The target is bL9, a protein of the bacterial large ribosomal subunit.

Target sequence: MKVILIEDVTSVGKAGELVNASDGYARNFLIPRGLAKEASGKNMQDLERERDVSARRANKQKKATQALVEGLEGVTCHISRKVGQQDKLFGSVTSKDIRDALSDQGIKIDKKDIVLEEPIKGLGEFSVKIKVHPGMSAGIKVVVTGEA

Starting design, a 64-residue minibinder: SRRRREIEEAIRDAEYLLAEARRELREMRESGESSEEEIQDQKQFIFLIMFYIKKLLKKLRAQQ

Predicted starting complex, target first:
Amino acid sequence: MKVILIEDVTSVGKAGELVNASDGYARNFLIPRGLAKEASGKNMQDLERERDVSARRANKQKKATQALVEGLEGVTCHISRKVGQQDKLFGSVTSKDIRDALSDQGIKIDKKDIVLEEPIKGLGEFSVKIKVHPGMSAGIKVVVTGEA
Amino acid sequence: SRRRREIEEAIRDAEYLLAEARRELREMRESGESSEEEIQDQKQFIFLIMFYIKKLLKKLRAQQ
Repeated sequence: MKVILIEDVTSVGKAGELVNASDGYARNFLIPRGLAKEASGKNMQDLERERDVSARRANKQKKATQALVEGLEGVTCHISRKVGQQDKLFGSVTSKDIRDALSDQGIKIDKKDIVLEEPIKGLGEFSVKIKVHPGMSAGIKVVVTGEA
Repeated sequence: SRRRREIEEAIRDAEYLLAEARRELREMRESGESSEEEIQDQKQFIFLIMFYIKKLLKKLRAQQ
């Protein structure tokens, strides 16, 4: 018979899953112990509603996160550095420096989530990615200017 | 106006996201199954959402 699992059952399936079990196993073990319920038309309808609600919630979260990422892409970090000959920096701009500049704007992000393959060694505008959420990154602008 | 309504909708969506992210953080702490790094990553996400809402609110006030 078909049953909907209420809890994870080893070797049978996970909670919320529709599975086939022998009539005896379902009627004498799974259902009486509250581990499963019969896959009636009503129970199947309820399962589909729960799945639909979960899918809509996940989609709403994904869209809202994408809007957040796009909203962050307008962020600009301004960093001033001392320069030597030919507008070369005496040092470099690292992910730590970018983290600190973002923090001054109220954006708190760990330097591990700032994608900078090599330190910035010159003046100009640089595009840097920050990891906002798994699989979602925002491109920000880092503007390095010379300090007298 | 259309611009104002778009900003208001973005705020509502971001507030929903914030509420969901906070609920997930509570569940992570109560379960005890999440690493400290995972918890810190969730806290960071919450701060980014809060920053975004703050910027949207500033834009809304600038609509006269």

The site follows a target helix from charged Arg57 and Lys60 to a largely nonpolar stretch between Ala64 and Leu72. It also takes in the segment from Gly106 to Asp113 and a strand bearing Val132 and His133. The binder's first helix lies against the target helix, while its second reaches across all three parts. Every structure and binding outcome here is a computed prediction, with no measured affinity behind it. Mutations are always in the binder, and the residues they touch belong to the target.

## Mutant 1

Ala10→Leu + Tyr16→Phe + Phe45→Tyr. On the first helix, Ala10 has no steady partner and Tyr16 rests on target Lys60. On the second, Phe45 sits among Thr65, Leu68, Val132 and His133.

The mutant outperforms the start in silico and becomes the working design. Leu10 grazes Ala67, Phe16 adds Gln61, and Tyr45 keeps Val132 and His133. Binder Glu9 gains a salt bridge to target Lys63, while Asp13 and Leu17 pick up Ala64 and Leu68, respectively. The first helix may be better seated, though no single mutation can take the credit.

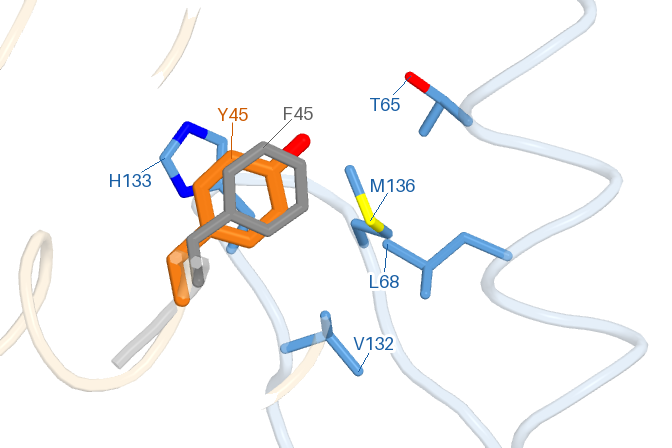
Phe45→Tyr near target Thr65, Leu68, Val132 and His133, with the old side chain gray, the new one orange and target residues blue. The close-ups each come from a single predicted structure, whose polar contacts are dashed; only those that persist from model to model count as bonds in the text.

## Mutant 2

Phe16→Trp + Leu17→Val + Phe51→Trp. Phe16 touches target Lys60 and Gln61, Leu17 meets Gln61, Ala64 and Leu68, and second-helix Phe51 covers Leu72 and Ile107.

The combination is predicted to be roughly neutral and is not kept. Trp16 adds Arg57 and Trp51 adds Gly71 and Val75, but Val17 reaches only Ala64. Gains from the larger rings may offset losses from the shorter side chain.

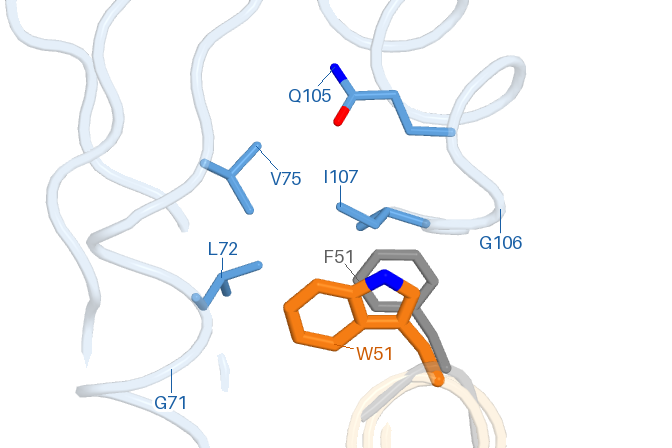
Phe51→Trp beside target Gly71, Leu72, Val75 and Ile107.

## Mutant 3

Leu17→Lys + Gln44→His + Leu48→Ala. Leu17 lies against the target helix. On the binder's second helix, Gln44 touches Ile109 and hydrogen-bonds to Asp113 and the Asp110 backbone, and Leu48 contacts Val132.

The modelled interaction gets much weaker, and the binder sits differently. Lys17 has no steady partner, while His44 and Ala48 both land on Ala64. Losing two leucines and the glutamine's hydrogen bonds probably removes support for the original placement.

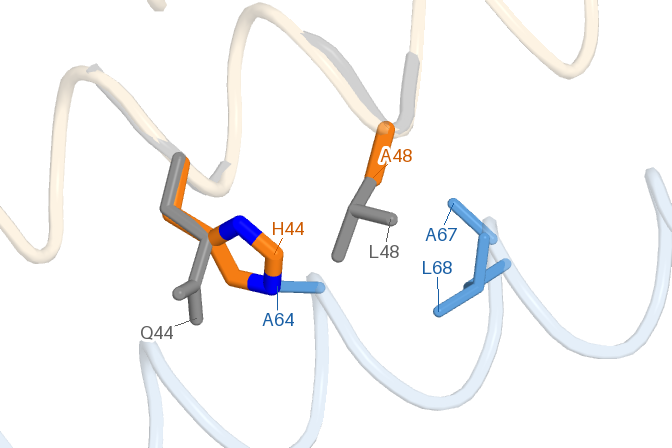
Gln44→His + Leu48→Ala near target Ala64, Ala67 and Leu68, with the old binder overlaid on the mutant's pose.

## Mutant 4

Leu17→Ile + Tyr45→Lys + Phe47→Trp. Leu17 sits over target Ala64, Tyr45 over Val132 and His133, and Phe47 against loop residues Ile107 and Lys108.

This mutant is far inferior by the score, and the binder cannot be placed reliably. With no contacts to read, one plausible cause is that Lys45 puts a charge where a ring covered nonpolar surface.

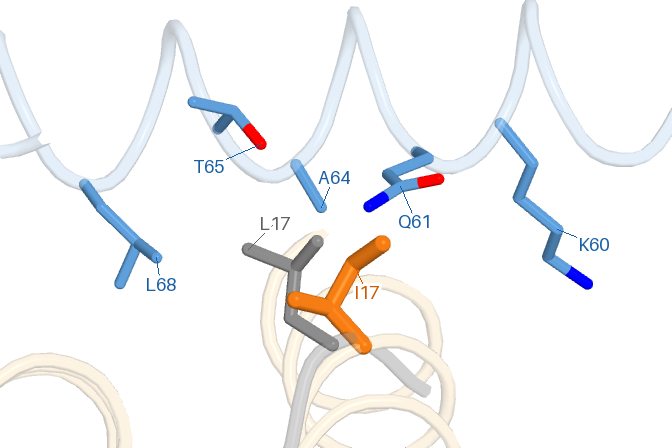
Leu17→Ile beside target Gln61, Ala64 and Leu68.

## Mutant 5

Leu48→Ile + Phe51→Lys + Tyr52→Trp. Leu48 meets target Val132, and Phe51 meets Leu72 and Ile107. Tyr52 lies across Ala67, Leu68 and Gly71, hydrogen-bonding to the Ala67 backbone.

In silico the set underperforms badly, yielding no dependable complex. Lysine is likely a poor cover for the hydrophobic patch, and tryptophan cannot reproduce the position of tyrosine's hydroxyl.

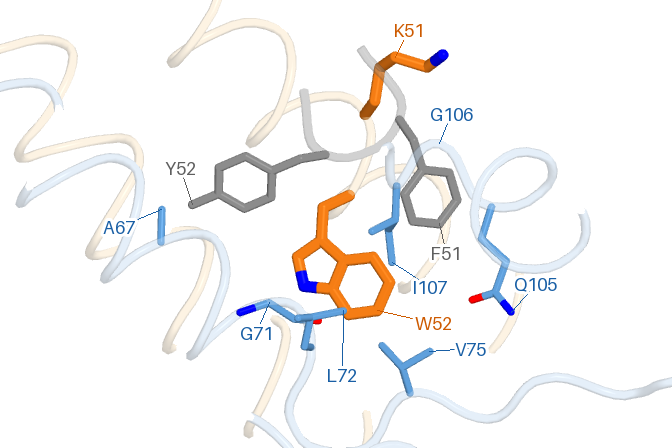
Tyr52→Trp + Phe51→Lys near target Ala67, Gly71, Leu72 and Ile107.

## Mutant 6

Glu9→Tyr + Asp13→Glu + Tyr45→Glu. Both first-helix acids form salt bridges with target Lys63, and Tyr45 rests on Val132 and His133.

The mutations are predicted to be strongly deleterious, leaving the binding geometry uncertain. Stripping water from a carboxylate beside Val132 would be costly, and removing the charge of Glu9 may add to the loss.

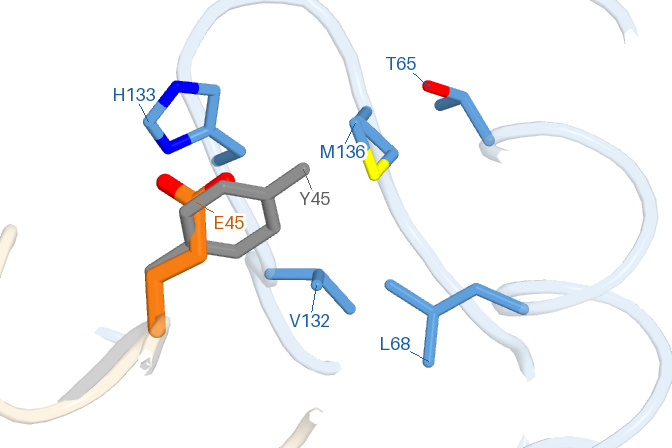
Tyr45→Glu, overlaid on the working design's pose, near target Leu68, Val132 and His133.

## Mutant 7

Glu9→Asp + Glu20→Lys + Tyr45→His. Glu9 pairs with target Lys63 and Glu20 with Arg57, while Tyr45 covers the strand at Val132.

The result is a far weaker modelled interaction with no trustworthy arrangement. Lys20 would face a like charge in Arg57, and histidine offers less nonpolar surface than tyrosine. Either could contribute.

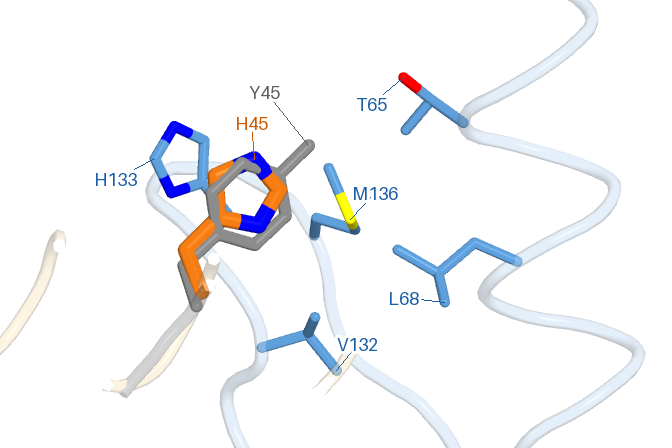
Tyr45→His, overlaid on the working design's pose, beside target Thr65, Val132 and His133.

## Mutant 8

Leu17→Arg + Glu37→Ala + Leu48→Gln. Leu17 contacts target Gln61, Ala64 and Leu68, second-helix Glu37 forms a salt bridge with Lys112, and Leu48 touches Val132.

By the score this is greatly inferior, and no clear binding mode emerges. Two hydrophobic contacts turn polar as a charge pair disappears, which probably leaves too little to hold the helices on the target.

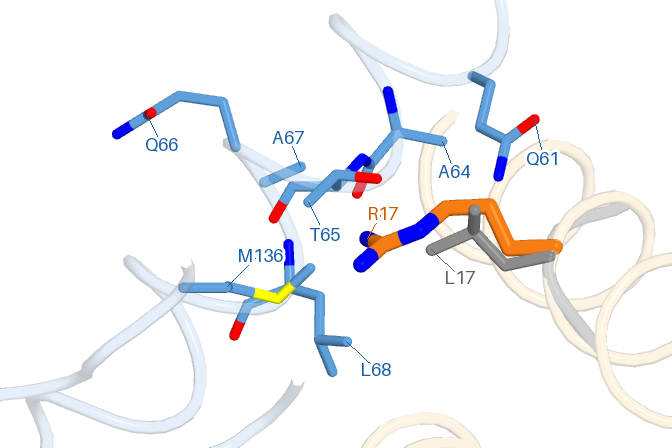
Leu17→Arg, superposed on the earlier pose, near target Gln61, Ala64 and Leu68.

## Mutant 9

Leu17→Ala + Tyr45→Trp + Tyr52→Glu. Leu17 and Tyr52 both touch Leu68 on the target helix, and Tyr45 faces Val132 and His133.

The mutant underperforms by a wide margin in silico, and its placement is unresolved. Ala17 and Glu52 would give up much of the nonpolar packing along the target helix, while Trp45 may be too bulky.

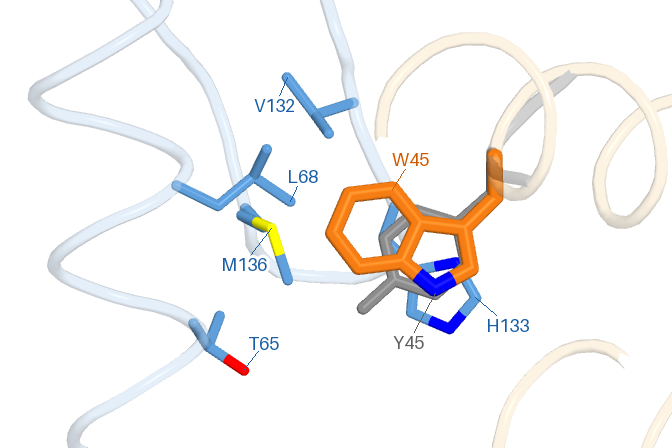
Tyr45→Trp, superposed on the earlier pose, among target Leu68, Val132 and His133.

## Mutant 10

Glu9→Tyr + Glu20→Trp + Asp41→Tyr. These acids pair with target Lys63, Arg57 and Lys112, respectively. Asp41, on the second helix, also lies near the like charge of Asp113.

The modelled interaction gets weaker. Tyr9 finds no steady partner, Trp20 touches and hydrogen-bonds to Gln61, and Tyr41 contacts Asp113, His133 and Pro134, with a hydrogen bond to the His133 backbone. The lost salt bridges seem to outweigh the new packing, although individual effects cannot be separated.

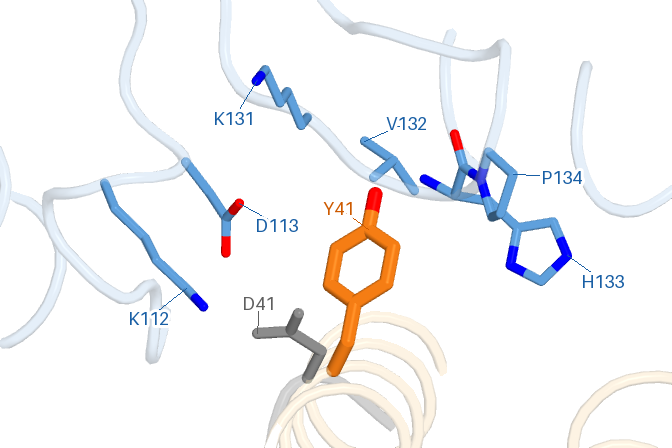
Asp41→Tyr near target Lys112, Asp113, His133 and Pro134.

## Mutant 11

Leu17→Glu + Phe51→Tyr + Tyr52→Leu. Leu17 meets target Gln61, Ala64 and Leu68, Phe51 covers Leu72 and Ile107, and Tyr52 spans Ala67, Leu68 and Gly71.

The predicted effect is severely deleterious. Tyr51 keeps the same partners, but Glu17 loses Leu68 while hydrogen-bonding to Gln61, and Leu52 loses Gly71 and the bond to the Ala67 backbone. This points tentatively to positions 17 and 52.

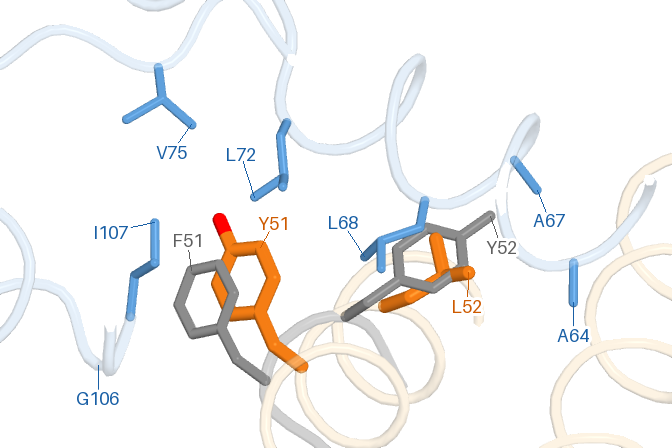
Phe51→Tyr + Tyr52→Leu beside target Ala67, Leu68, Leu72 and Ile107.

## Mutant 12

Leu17→Ile + Leu48→Gln + Phe51→Tyr. The original residues make nonpolar contacts around target Ala64, Val132 and Leu72, respectively.

The mutant is much inferior by the score and has no reliable docking position. A polar amide facing Val132 is a reasonable suspect, though β-branched isoleucine may also fit the first helix less well.

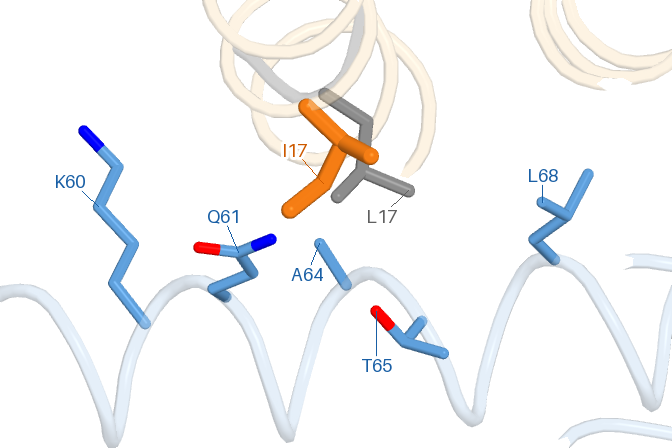
Leu17→Ile, placed on the working design's pose, near target Gln61, Ala64 and Thr65.

## Mutant 13

Glu9→Arg + Phe16→Met + Leu48→Gln. Glu9 pairs with target Lys63, Phe16 lies on Lys60 and Gln61, and Leu48 meets Val132.

A large weakening of the modelled interaction follows, with no credible complex. Gln48 is shared with mutants 8 and 12, suggesting that this position needs a nonpolar side chain. Repulsion between Arg9 and target Lys63 could also matter.

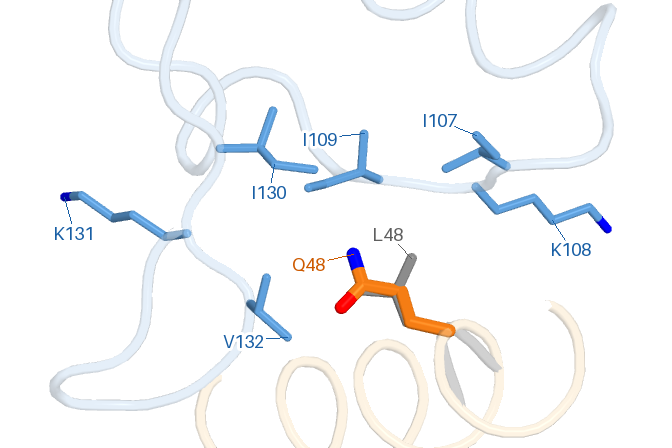
Leu48→Gln, placed on the working design's pose, near target Ile109 and Val132.

## Mutant 14

Gln40→Arg + Asp41→Phe + Phe51→Trp. Gln40 has no steady partner, Asp41 pairs with target Lys112 close to Asp113, and Phe51 rests on Leu72 and Ile107.

This mutant is superior by the score and becomes the working design. Arg40 forms a salt bridge with Asp113 and touches Asp110 and Lys112, despite the latter's like charge. Phe41 spreads over Asp113 and Lys131 through Pro134, and Trp51 adds Gly71 and Val75.

Replacing an acid near Asp113 with a ring, and supplying a positive neighbour, plausibly improves both packing and charge matching. Credit remains shared, since Trp51 also appears in neutral mutant 2 and a ring at 41 in underperforming mutant 10.

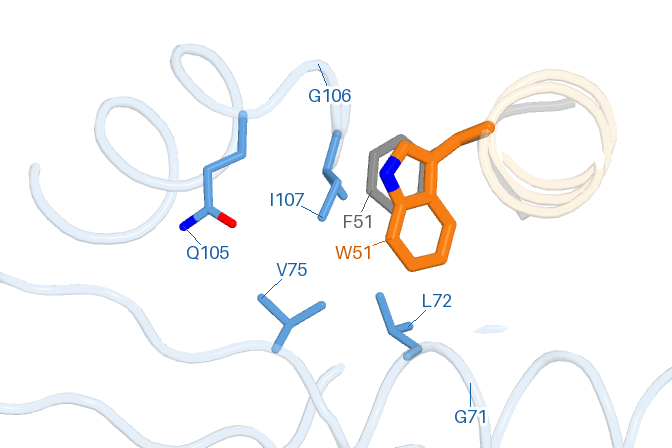
Phe51→Trp among target Gly71, Leu72, Val75 and Ile107.

## Mutant 15

Leu17→Val + Leu48→Glu + Tyr52→Trp. Leu17 now touches target Gln61, Ala64 and Thr65, and Leu48 touches Ile109 and Val132. Tyr52 still hydrogen-bonds to the Ala67 backbone.

The set is predicted to be highly deleterious, and the binder's position is undetermined. Val17 is tolerated in mutant 2, so suspicion falls more on a buried charge at 48 or the larger ring at 52.

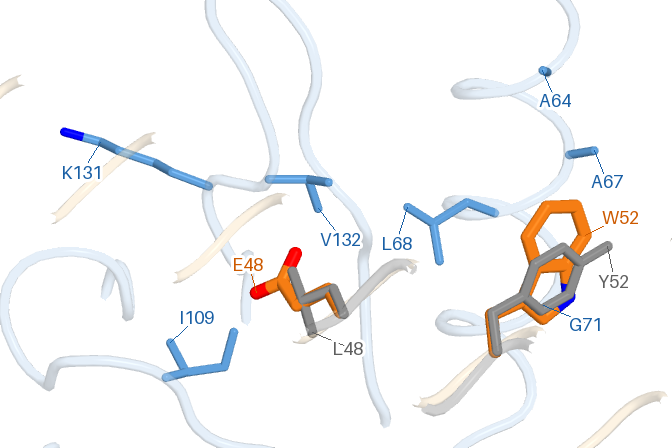
Leu48→Glu + Tyr52→Trp, overlaid on the earlier pose, near target Ala67, Leu68, Ile109 and Val132.

## Mutant 16

Tyr45→Phe + Phe47→Asn + Gln63→Glu. Tyr45 sits among target Thr65, Leu68, Val132 and His133, hydrogen-bonding to Thr65. Phe47 leans on Lys108, and binder Gln63 makes no steady contact.

The modelled interaction is essentially unchanged, so the working design stays. Phe45 retains the ring's packing, while neither Asn47 nor Glu63 engages the target. The hydroxyl at 45 and the ring at 47 appear dispensable here.

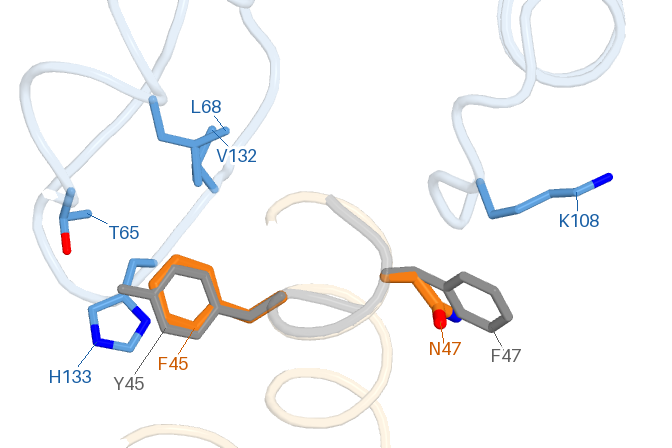
Tyr45→Phe + Phe47→Asn beside target Thr65, Leu68, Lys108 and Val132.

## Mutant 17

Gln44→His + Leu48→Tyr + Trp51→Leu. Gln44 hydrogen-bonds to target Asp113 and the Asp110 backbone, Leu48 contacts Ile109 and Val132, and Trp51 covers the patch around Leu72.

In silico this underperforms heavily, giving no convincing placement. Histidine may miss the glutamine's hydrogen bonds, tyrosine may crowd position 48, and leucine would cover less surface at 51.

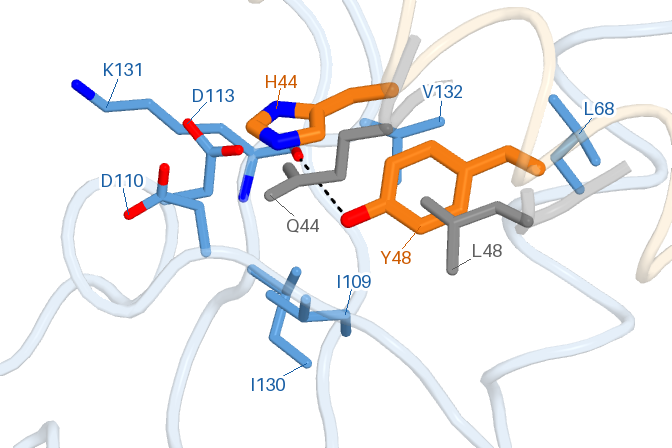
Leu48→Tyr + Gln44→His near target Ile109, Asp110, Asp113 and Val132.

## Mutant 18

Gln42→Asn + Trp51→Glu + Tyr52→Leu. Gln42 only brushes target His133, whereas the two rings together cover Ala67, Leu68, Gly71, Leu72, Val75 and Ile107.

The mutant proves far inferior by the score. Asn42 has no steady partner, Glu51 just reaches Gly106, and Leu52 retains only Leu68. First-helix contacts with Gln61 and Thr65 also thin out. Uncovering the hydrophobic patch is the likely main cost.

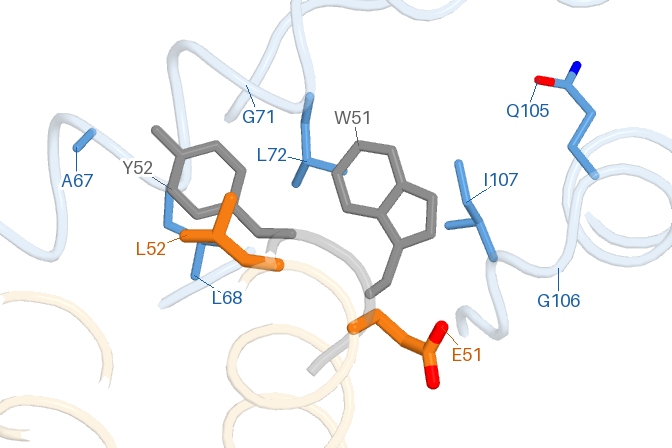
Trp51→Glu + Tyr52→Leu beside target Leu68, Leu72, Gly106 and Ile107.

## Mutant 19

Tyr45→Ser + Trp51→Met + Tyr52→Gly. Tyr45 bridges the target helix and strand, Trp51 spans Leu72 and Ile107, and Tyr52 lies over Ala67, Leu68 and Gly71.

The modelled interaction becomes far weaker, with no well-defined complex. Removing three rings probably sacrifices too much packing, and glycine may also destabilize the binder's helix.

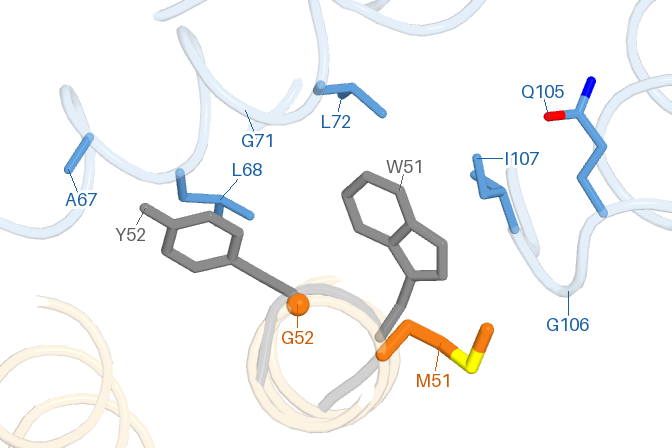
Trp51→Met + Tyr52→Gly, overlaid on the earlier pose, near target Ala67, Gly71, Leu72 and Ile107.

## What the predictions favor

The best design is mutant 14, which far outperforms the start in silico and has a confidently predicted interface. It carries Ala10→Leu + Tyr16→Phe + Gln40→Arg + Asp41→Phe + Phe45→Tyr + Phe51→Trp.

Final sequence: SRRRREIEELIRDAEFLLAEARRELREMRESGESSEEEIRFQKQYIFLIMWYIKKLLKKLRAQQ

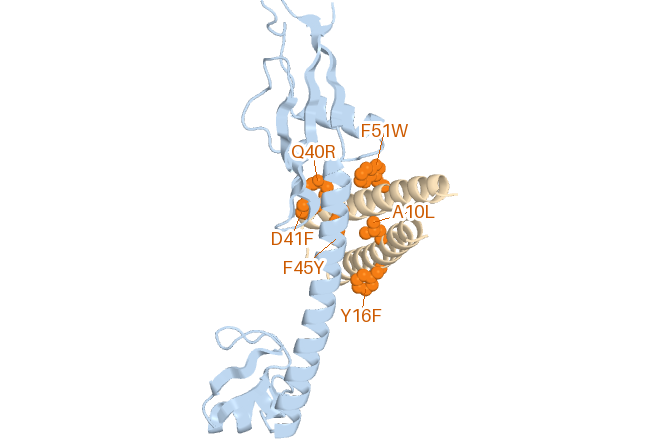
The final complex, with the target pale blue, the binder pale orange and side chains that differ from the start as orange spheres.

Because mutations come in groups, preferences at single positions are inferences. The predictions favor a hydrophobic face on the binder's second helix: Phe41 against the target strand, Phe or Tyr at 45 between strand and helix, and Leu48 on target Ile109 and Val132. Further along, they favor Trp or Phe at 51 over target Leu72 and Ile107, and Tyr52, whose ring can lie close to the small Ala67 and Gly71 while its hydroxyl reaches the backbone. On the first helix, an aromatic at 16 and an aliphatic residue at 17, with leucine the best supported, cover the target helix.

Around this core, the favored polar residues match their target partners: Glu20 with Arg57, Glu37 with Lys112, Arg40 with Asp113, and Gln44 with Asp113 and the Asp110 backbone. Binder positions 47 and 63 appear permissive. The predictions disfavor charged or small polar side chains at 17, 45, 48, 51 and 52, shrinking the central rings, and trading several salt bridges at once for added bulk.